# A nanobody against a DUF488 domain protein

The target is a DUF488 domain-containing protein from Candidatus Bipolaricaulota, or possibly one domain of it. The site is a glutamate-rich helical stretch, flanked by loops that present arginine and tyrosine side chains.

Target sequence: MALRQTYLSMKSKLPPGAETVLVMRGRGNDDLAPAEELFHEFSELKGEFVPGCGYPSAIHYAWEKSDYERRFRSQIRANPRALARLKELADRATTRDIFLICYEGEDKPCHRHLLLEIAQEEFGAIVDPRPFRPAGDPNSP

Starting nanobody: EVQLVESGGGLVQAGESLRLSCAASGSDEDADYMGWYRQPPGKQREGVAAILLSGTTFYAESVKGRFAISKANAKNTVYLQMNSLRPEDTAVYYCKVILYNEQYWGQGTQVTVSS

Co-folded model of the target and the binder:
Amino acid sequence: MALRQTYLSMKSKLPPGAETVLVMRGRGNDDLAPAEELFHEFSELKGEFVPGCGYPSAIHYAWEKSDYERRFRSQIRANPRALARLKELADRATTRDIFLICYEGEDKPCHRHLLLEIAQEEFGAIVDPRPFRPAGDPNSP
Amino acid sequence: EVQLVESGGGLVQAGESLRLSCAASGSDEDADYMGWYRQPPGKQREGVAAILLSGTTFYAESVKGRFAISKANAKNTVYLQMNSLRPEDTAVYYCKVILYNEQYWGQGTQVTVSS
Repeated sequence: MALRQTYLSMKSKLPPGAETVLVMRGRGNDDLAPAEELFHEFSELKGEFVPGCGYPSAIHYAWEKSDYERRFRSQIRANPRALARLKELADRATTRDIFLICYEGEDKPCHRHLLLEIAQEEFGAIVDPRPFRPAGDPNSP
Repeated sequence: EVQLVESGGGLVQAGESLRLSCAASGSDEDADYMGWYRQPPGKQREGVAAILLSGTTFYAESVKGRFAISKANAKNTVYLQMNSLRPEDTAVYYCKVILYNEQYWGQGTQVTVSS
């Protein structure tokens, strides 16, 4: 049993009894979502993306140009409520799989992956960062 | 099929006010981001104002104190109240909505401010 991750369109394919936690902003776990200034800047940068600029997607572009990874890690570590929530999830993940869920598929950067890393680094959480594969599906959509 | 319908543009004199609206249809979920951009004649498109799901607002420096963004969540509708209009506010105004991390753009509405 581990703290795990997937994305929203995969949620319906999770096994029965899997616990899910939505970590995108405005969906009940805002302390684990990017701060509003970071989200706004990221959203503006996605609108500035031009194909062929050296980035594979608007999300890759905005992630890099906003310095998202550093800013998000700093946000979480500076917020006692975020750390307390993440520790609670890490502790419960010893007895059940808990899936952190955001919008982005496995080919794009997303803060859900950073949350797994922080939980491991801060609390020794058991994490499984691998893409979820439904039973009997040799290729994930 | 998310669709955006913009309205409220037109011709006004400097110092007057105008209110733009943009209604997003085709989704039952509230938008994570609603905002306004503008493209002045011969210039690049620029951000004007944004409102997040929480109600937090952001403004370009050039419009602070004159423009106010708001939304009606029940209709996924965003408004831009533009007061004390200036000729440099002349542009095509576009709404942008982010829903499920996908961005959607309106068709644009012309705002022309005569001196």

Every structure and outcome here is a prediction, and none rests on a binding measurement. Numbering is sequential along each chain, with no antibody scheme applied.

The starting nanobody meets the target's E36, E37, F39 and H40 with CDR2. CDR1 reaches target R27, S43, E44 and Y103, while CDR3 lies mainly against target S43, K46 and Y103. Each variant is made from the running best and compared with it.

## 1. Y33→N

With Y33→N in CDR1, the modelled interface deteriorates sharply. The tyrosine rests on target S43 and hydrogen-bonds to E44, whereas the asparagine variant cannot be placed reliably. Asparagine is probably too small to cover this part of the helix.

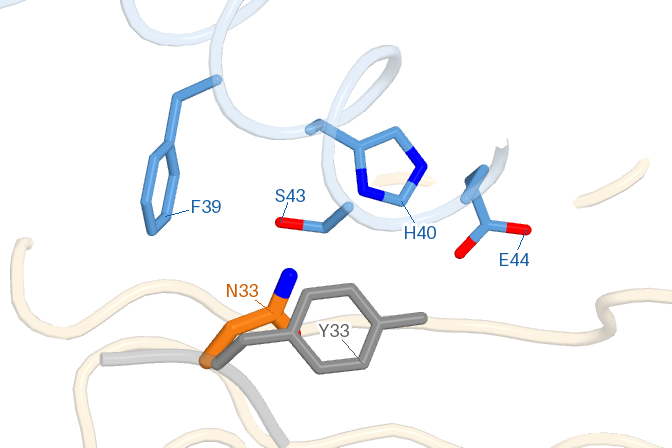
Y33→N beside target F39, H40, S43 and E44, with the old side chain gray, the new one orange and target residues blue. Here and below, any dashes link polar atoms that lie close in one sampled model; a bond that most other predictions lack is treated as absent in the text.

## 2. F58→W

F58→W in CDR2 makes the modelled interface deteriorate greatly. Both rings lie against target E37 and H40, and binder Y33 even gains contact with target F39. The contacts do not explain the loss, though the larger ring may fit awkwardly.

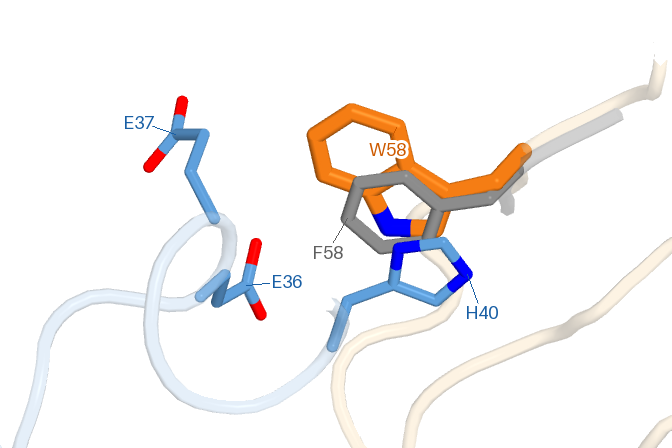
F58→W beside target E36, E37 and H40.

## 3. E29→D + F58→Y

The modelled interface improves with E29→D + F58→Y, and both edits enter the running best. Binder position 29, in CDR1, has no persistent target contact before or after. Y58 keeps a ring against target H40 and exchanges packing on E37 for a hydrogen bond to the E36 backbone, while binder T56 loses its packing against target E36. The added hydroxyl is a plausible cause, but neither edit is tested alone.

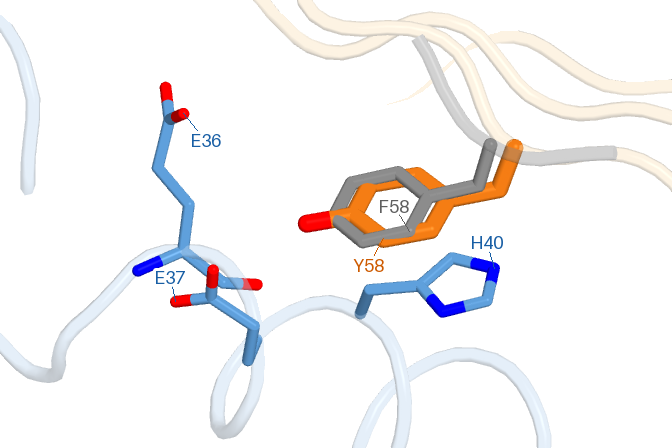
F58→Y beside target E36, E37 and H40.

## 4. D32→G + Y33→N

Under D32→G + Y33→N, the modelled interface deteriorates severely. These CDR1 edits remove the aspartate that forms a salt bridge with target R27 and touches F39, along with the ring covering S43 and E44. No dependable binding arrangement emerges. Since Y33→N is damaging alone, the cost of the glycine is unknown.

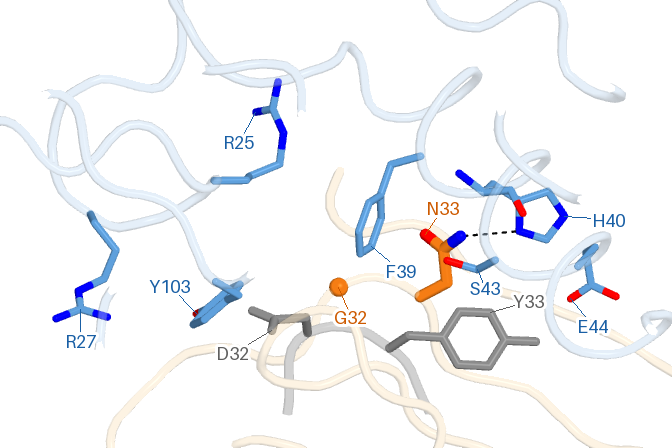
D32→G + Y33→N among target R25, R27, F39, H40, S43, E44 and Y103.

## 5. Y33→W

Y33→W improves the modelled interface and is carried forward. Tryptophan keeps the packing against target S43 and E44, extends it to F39 and H40, and hydrogen-bonds to H40 in place of E44. Its broad indole ring seems well suited to spanning neighbouring helical turns.

Binder framework residue Y37 also gains a hydrogen bond to the target S43 backbone and packing against E44 and E48. Binder N101 loses the bond from its own backbone to target K46.

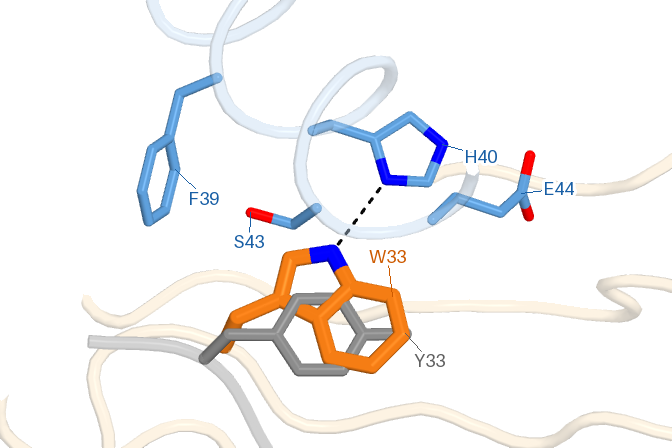
Y33→W beside target F39, H40, S43 and E44.

## 6. Q103→E

After Q103→E in CDR3, the modelled interface deteriorates sharply. The glutamine only grazes target S43, K46 and G47, yet the variant finds no convincing placement. Such light contacts do not explain this, but an extra negative charge may be unwelcome beside an acidic helix.

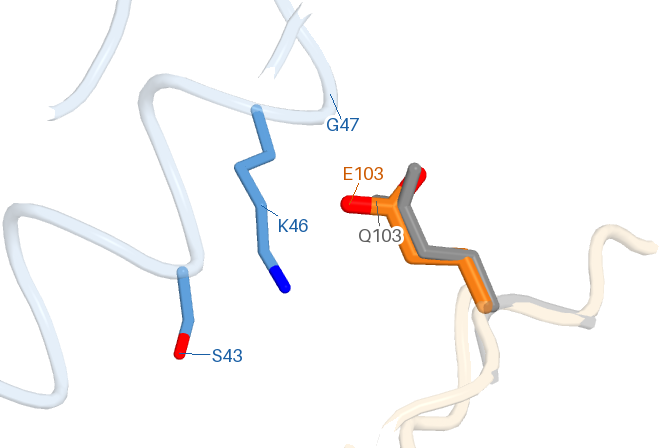
Q103→E, laid onto the earlier design's pose, near target S43, K46 and G47.

## 7. W33→L + L52→Y

A large deterioration of the modelled interface follows W33→L + L52→Y. In the running best, W33 covers the middle of the helix and L52, in CDR2, nestles against target E36 and F39. The variant has no trustworthy docked position. Lost coverage at binder position 33, crowding at 52, or both could be responsible.

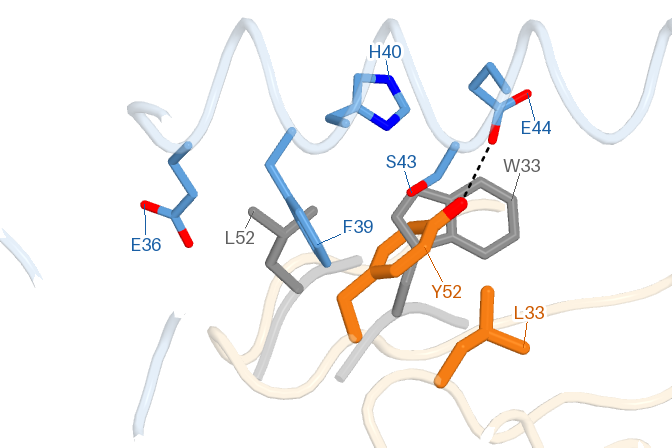
W33→L + L52→Y beside target E36, F39, H40, S43 and E44.

## 8. W33→K

The modelled interface deteriorates with W33→K. Lysine forms a salt bridge with target E44 and hydrogen bonds to H40 and S43, but keeps packing only against F39. Binder Y37 trades its bonds to the target backbone for one to E44, binder D32 leaves target F39, and binder L53 meets target G26. Complementary charge apparently cannot replace the broad aromatic surface.

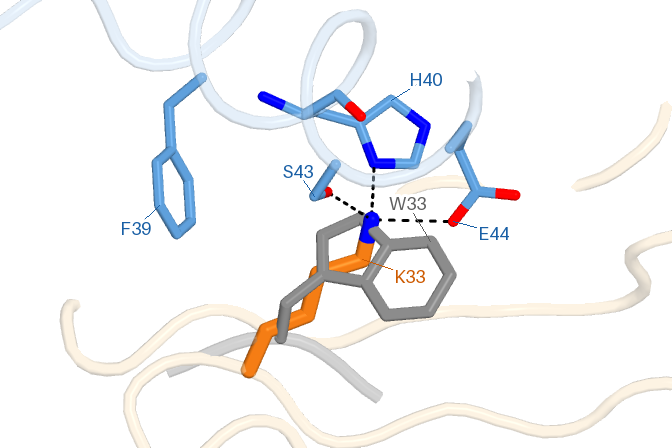
W33→K beside target F39, H40, S43 and E44.

## 9. Y58→Q

Y58→Q causes the modelled interface to deteriorate steeply. In the running best, the tyrosine lies against target E37 and H40, and its hydrogen bond now goes to the E37 backbone. With glutamine, the nanobody's placement becomes uncertain. Glutamine can also hydrogen-bond, which suggests that the ring itself matters.

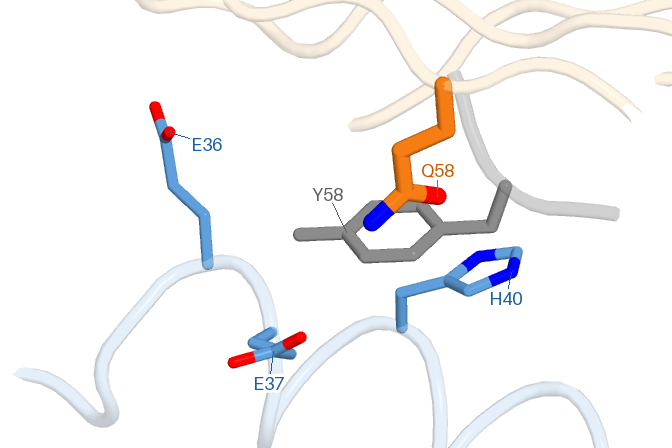
Y58→Q beside target E36, E37 and H40.

## 10. N101→G

With N101→G in CDR3, the modelled interface improves, giving a new running best. Asparagine hydrogen-bonds to target K46 and E104 and leans on Y103, whereas glycine only brushes K46 and Y103. Binder Q103, however, gains a hydrogen bond to the target G47 backbone. Glycine's flexibility may let the loop settle more comfortably, outweighing the lost contacts.

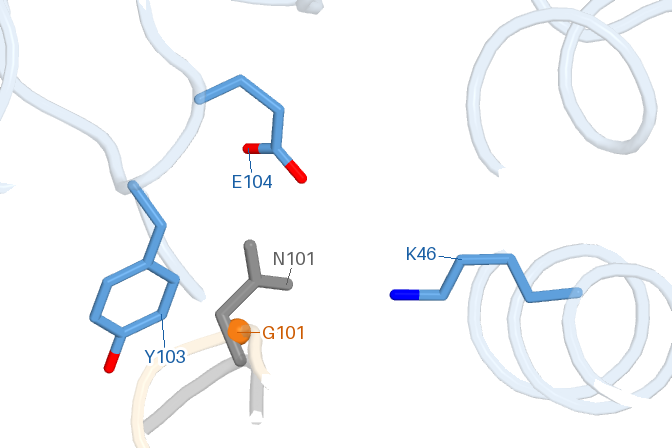
N101→G near target K46, Y103 and E104.

## 11. W33→N + L52→M

The modelled interface deteriorates greatly under W33→N + L52→M. The indole spanning the helix and the branched side chain against target E36 and F39 are both replaced, and no reliable complex is predicted. This agrees with the earlier result for asparagine at binder position 33, but leaves methionine's effect unresolved.

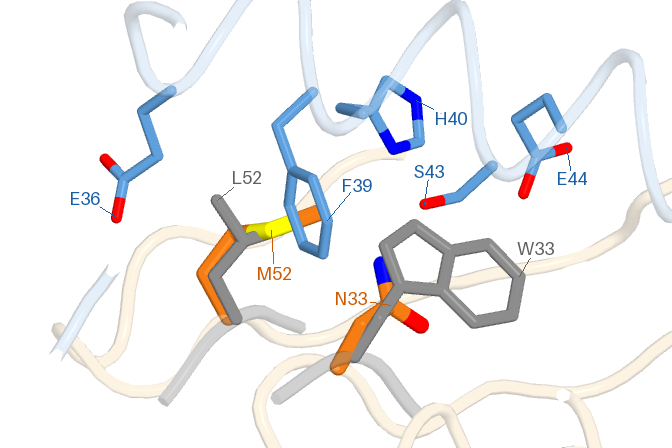
W33→N + L52→M beside target E36, F39, H40, S43 and E44.

## 12. L52→F

On introducing L52→F, the modelled interface deteriorates severely. Leucine's fit against target E36 and F39 gives way to an uncertain placement of the whole nanobody. Both residues are hydrophobic, so the likely problem is the size and rigidity of the ring.

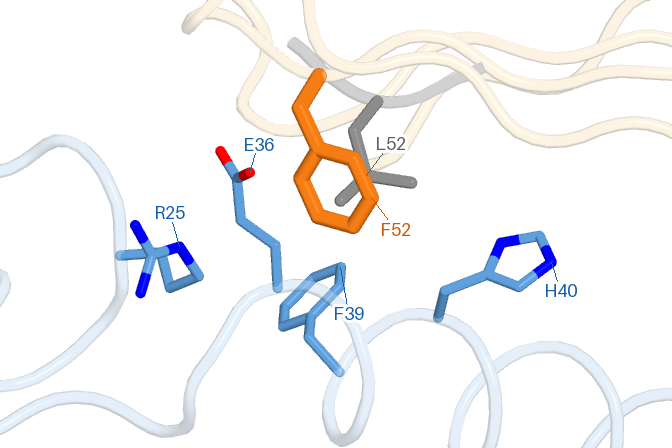
L52→F among target R25, E36, F39 and H40.

## 13. W33→K + T56→S

W33→K + T56→S makes the modelled interface deteriorate sharply. Lysine again pairs with target E44 at the expense of packing, while serine preserves the CDR2 threonine's hydrogen bond to target E36. Binder Y37 loses its bonds to the target backbone and its contact with target G47. New contacts from binder D30 to target R27, and from binder D32 to target Y103, do not compensate.

The loss exceeds that for W33→K alone, but the running best has since changed, so serine cannot be singled out.

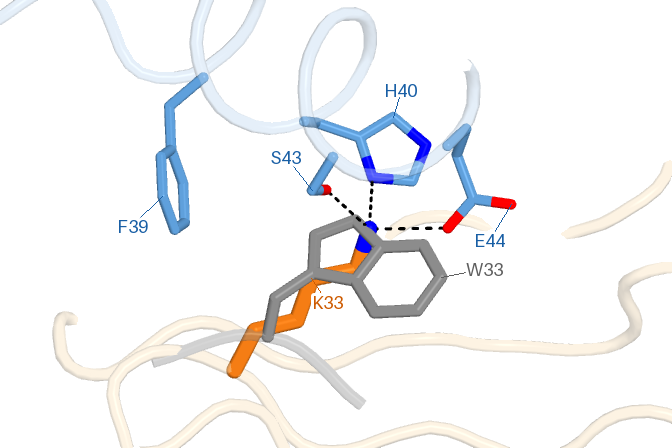
W33→K near target F39, H40, S43 and E44.

## 14. S54→Y

S54→Y in CDR2 leaves the modelled interface essentially unchanged and is not kept. A hydrogen bond to target E36 is replaced by one to target D30, and binder L52 gains contact with target H40. One acidic partner seems about as useful as the other.

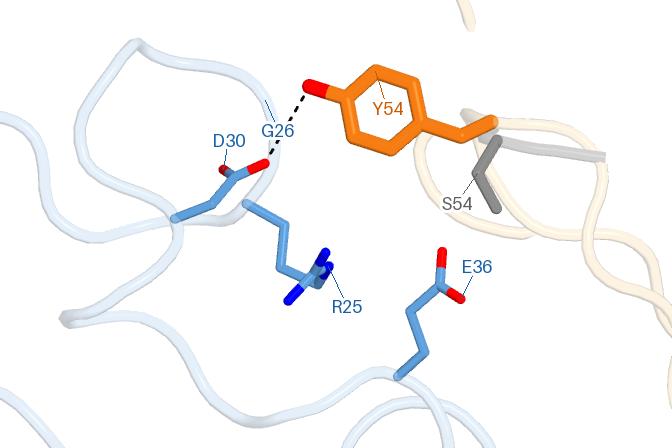
S54→Y near target R25, G26, D30 and E36.

## 15. Y100→W

The modelled interface holds steady with Y100→W in CDR3, so the running best retains tyrosine. Tryptophan maintains contact with target Y103 and reaches L8 and R27, but binder Q103 loses its bond to the target G47 backbone. The gain and loss may cancel.

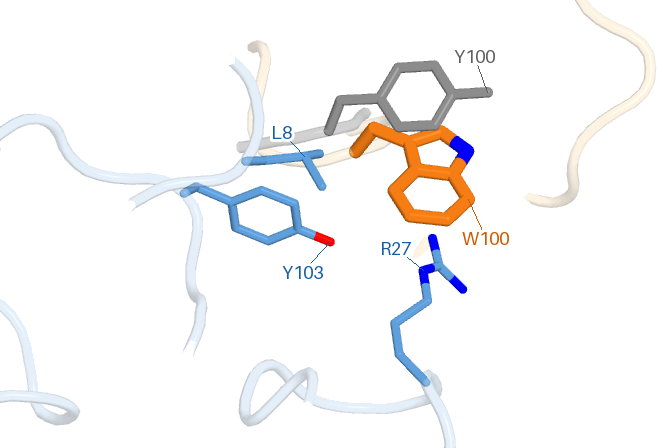
Y100→W beside target L8, R27 and Y103.

## 16. T56→D + G101→V

With T56→D + G101→V, the modelled interface deteriorates steeply. No credible binding position is found. Aspartate puts a negative charge where threonine bonds to target E36, and valine restricts the loop near target K46 and Y103. Either repulsion or stiffness could account for the loss.

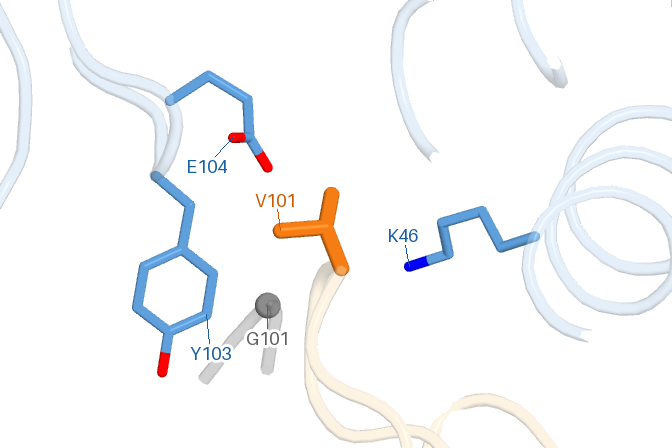
G101→V near target K46, Y103 and E104.

## 17. Y58→R + Y100→L

Y58→R + Y100→L brings a large deterioration of the modelled interface. One ring is removed from target E37 and H40 and another from target Y103, leaving the complex poorly defined. Lost aromatic packing is a reasonable explanation, although the two effects cannot be separated.

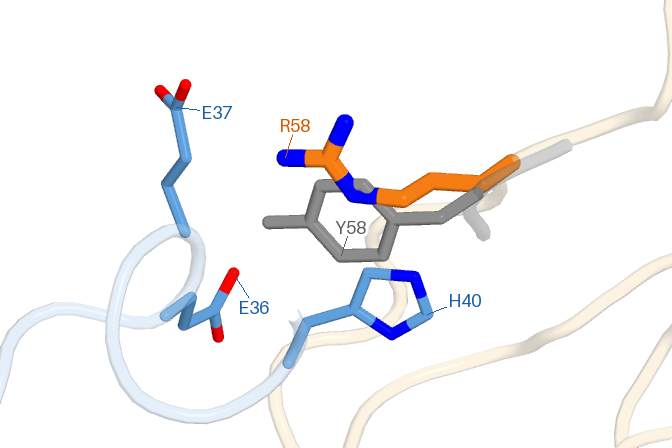
Y58→R beside target E36, E37 and H40.

## 18. S54→K

After S54→K, the modelled interface is about the same, and the running best stands. Lysine gives up serine's hydrogen bond to target E36 and forms a salt bridge with target D30. It also approaches the positively charged target R25, which may offset the attraction.

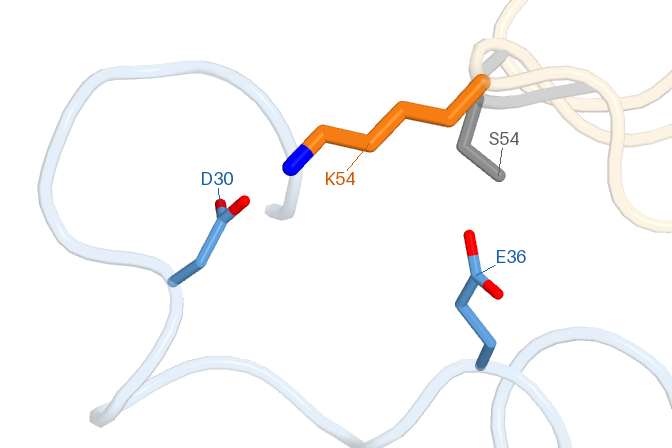
S54→K near target D30 and E36.

## What the target asks of a binder

The overall best is variant 10, carrying E29→D + Y33→W + F58→Y + N101→G. Its modelled interface is greatly improved over the start and is predicted with confidence.

Final nanobody: EVQLVESGGGLVQAGESLRLSCAASGSDDDADWMGWYRQPPGKQREGVAAILLSGTTYYAESVKGRFAISKANAKNTVYLQMNSLRPEDTAVYYCKVILYGEQYWGQGTQVTVSS

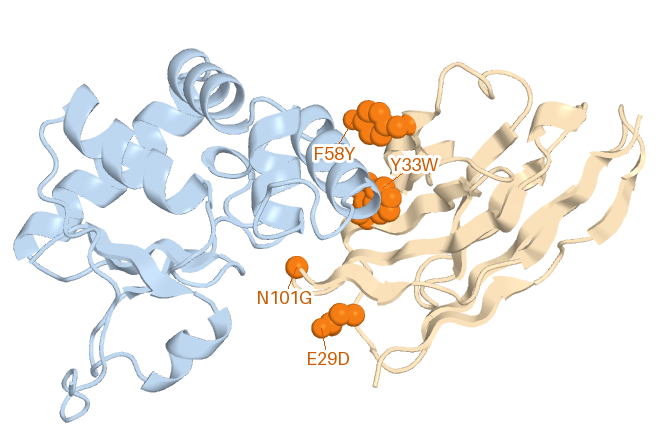
The whole final complex, with the target pale blue, the binder pale orange and side chains that differ from the start as orange spheres.

The predictions favor aromatic coverage of the target helix, sized to each position. Binder position 33 does best with tryptophan, which spans target F39, H40, S43 and E44. Binder position 58 suits a single ring, with tyrosine also bonding to the target backbone, and position 52 suits leucine against target E36 and F39.

Around this core, the favored design pairs D32 with target R27 and offers the hydroxyls of S54 and T56 to target E36. Its Y37, R45, K96 and Q103 hydrogen-bond to the target backbone. Glycine is preferred to asparagine at binder position 101, while position 54 tolerates serine, tyrosine or lysine, and position 100 accepts tyrosine or tryptophan.

The predictions disfavor giving up the binder's ring at 33 or 58, or introducing tryptophan at 58, phenylalanine at 52 or glutamate at 103. Although the site is acidic, none of the added salt bridges brings a predicted gain, and a close fit appears to matter more.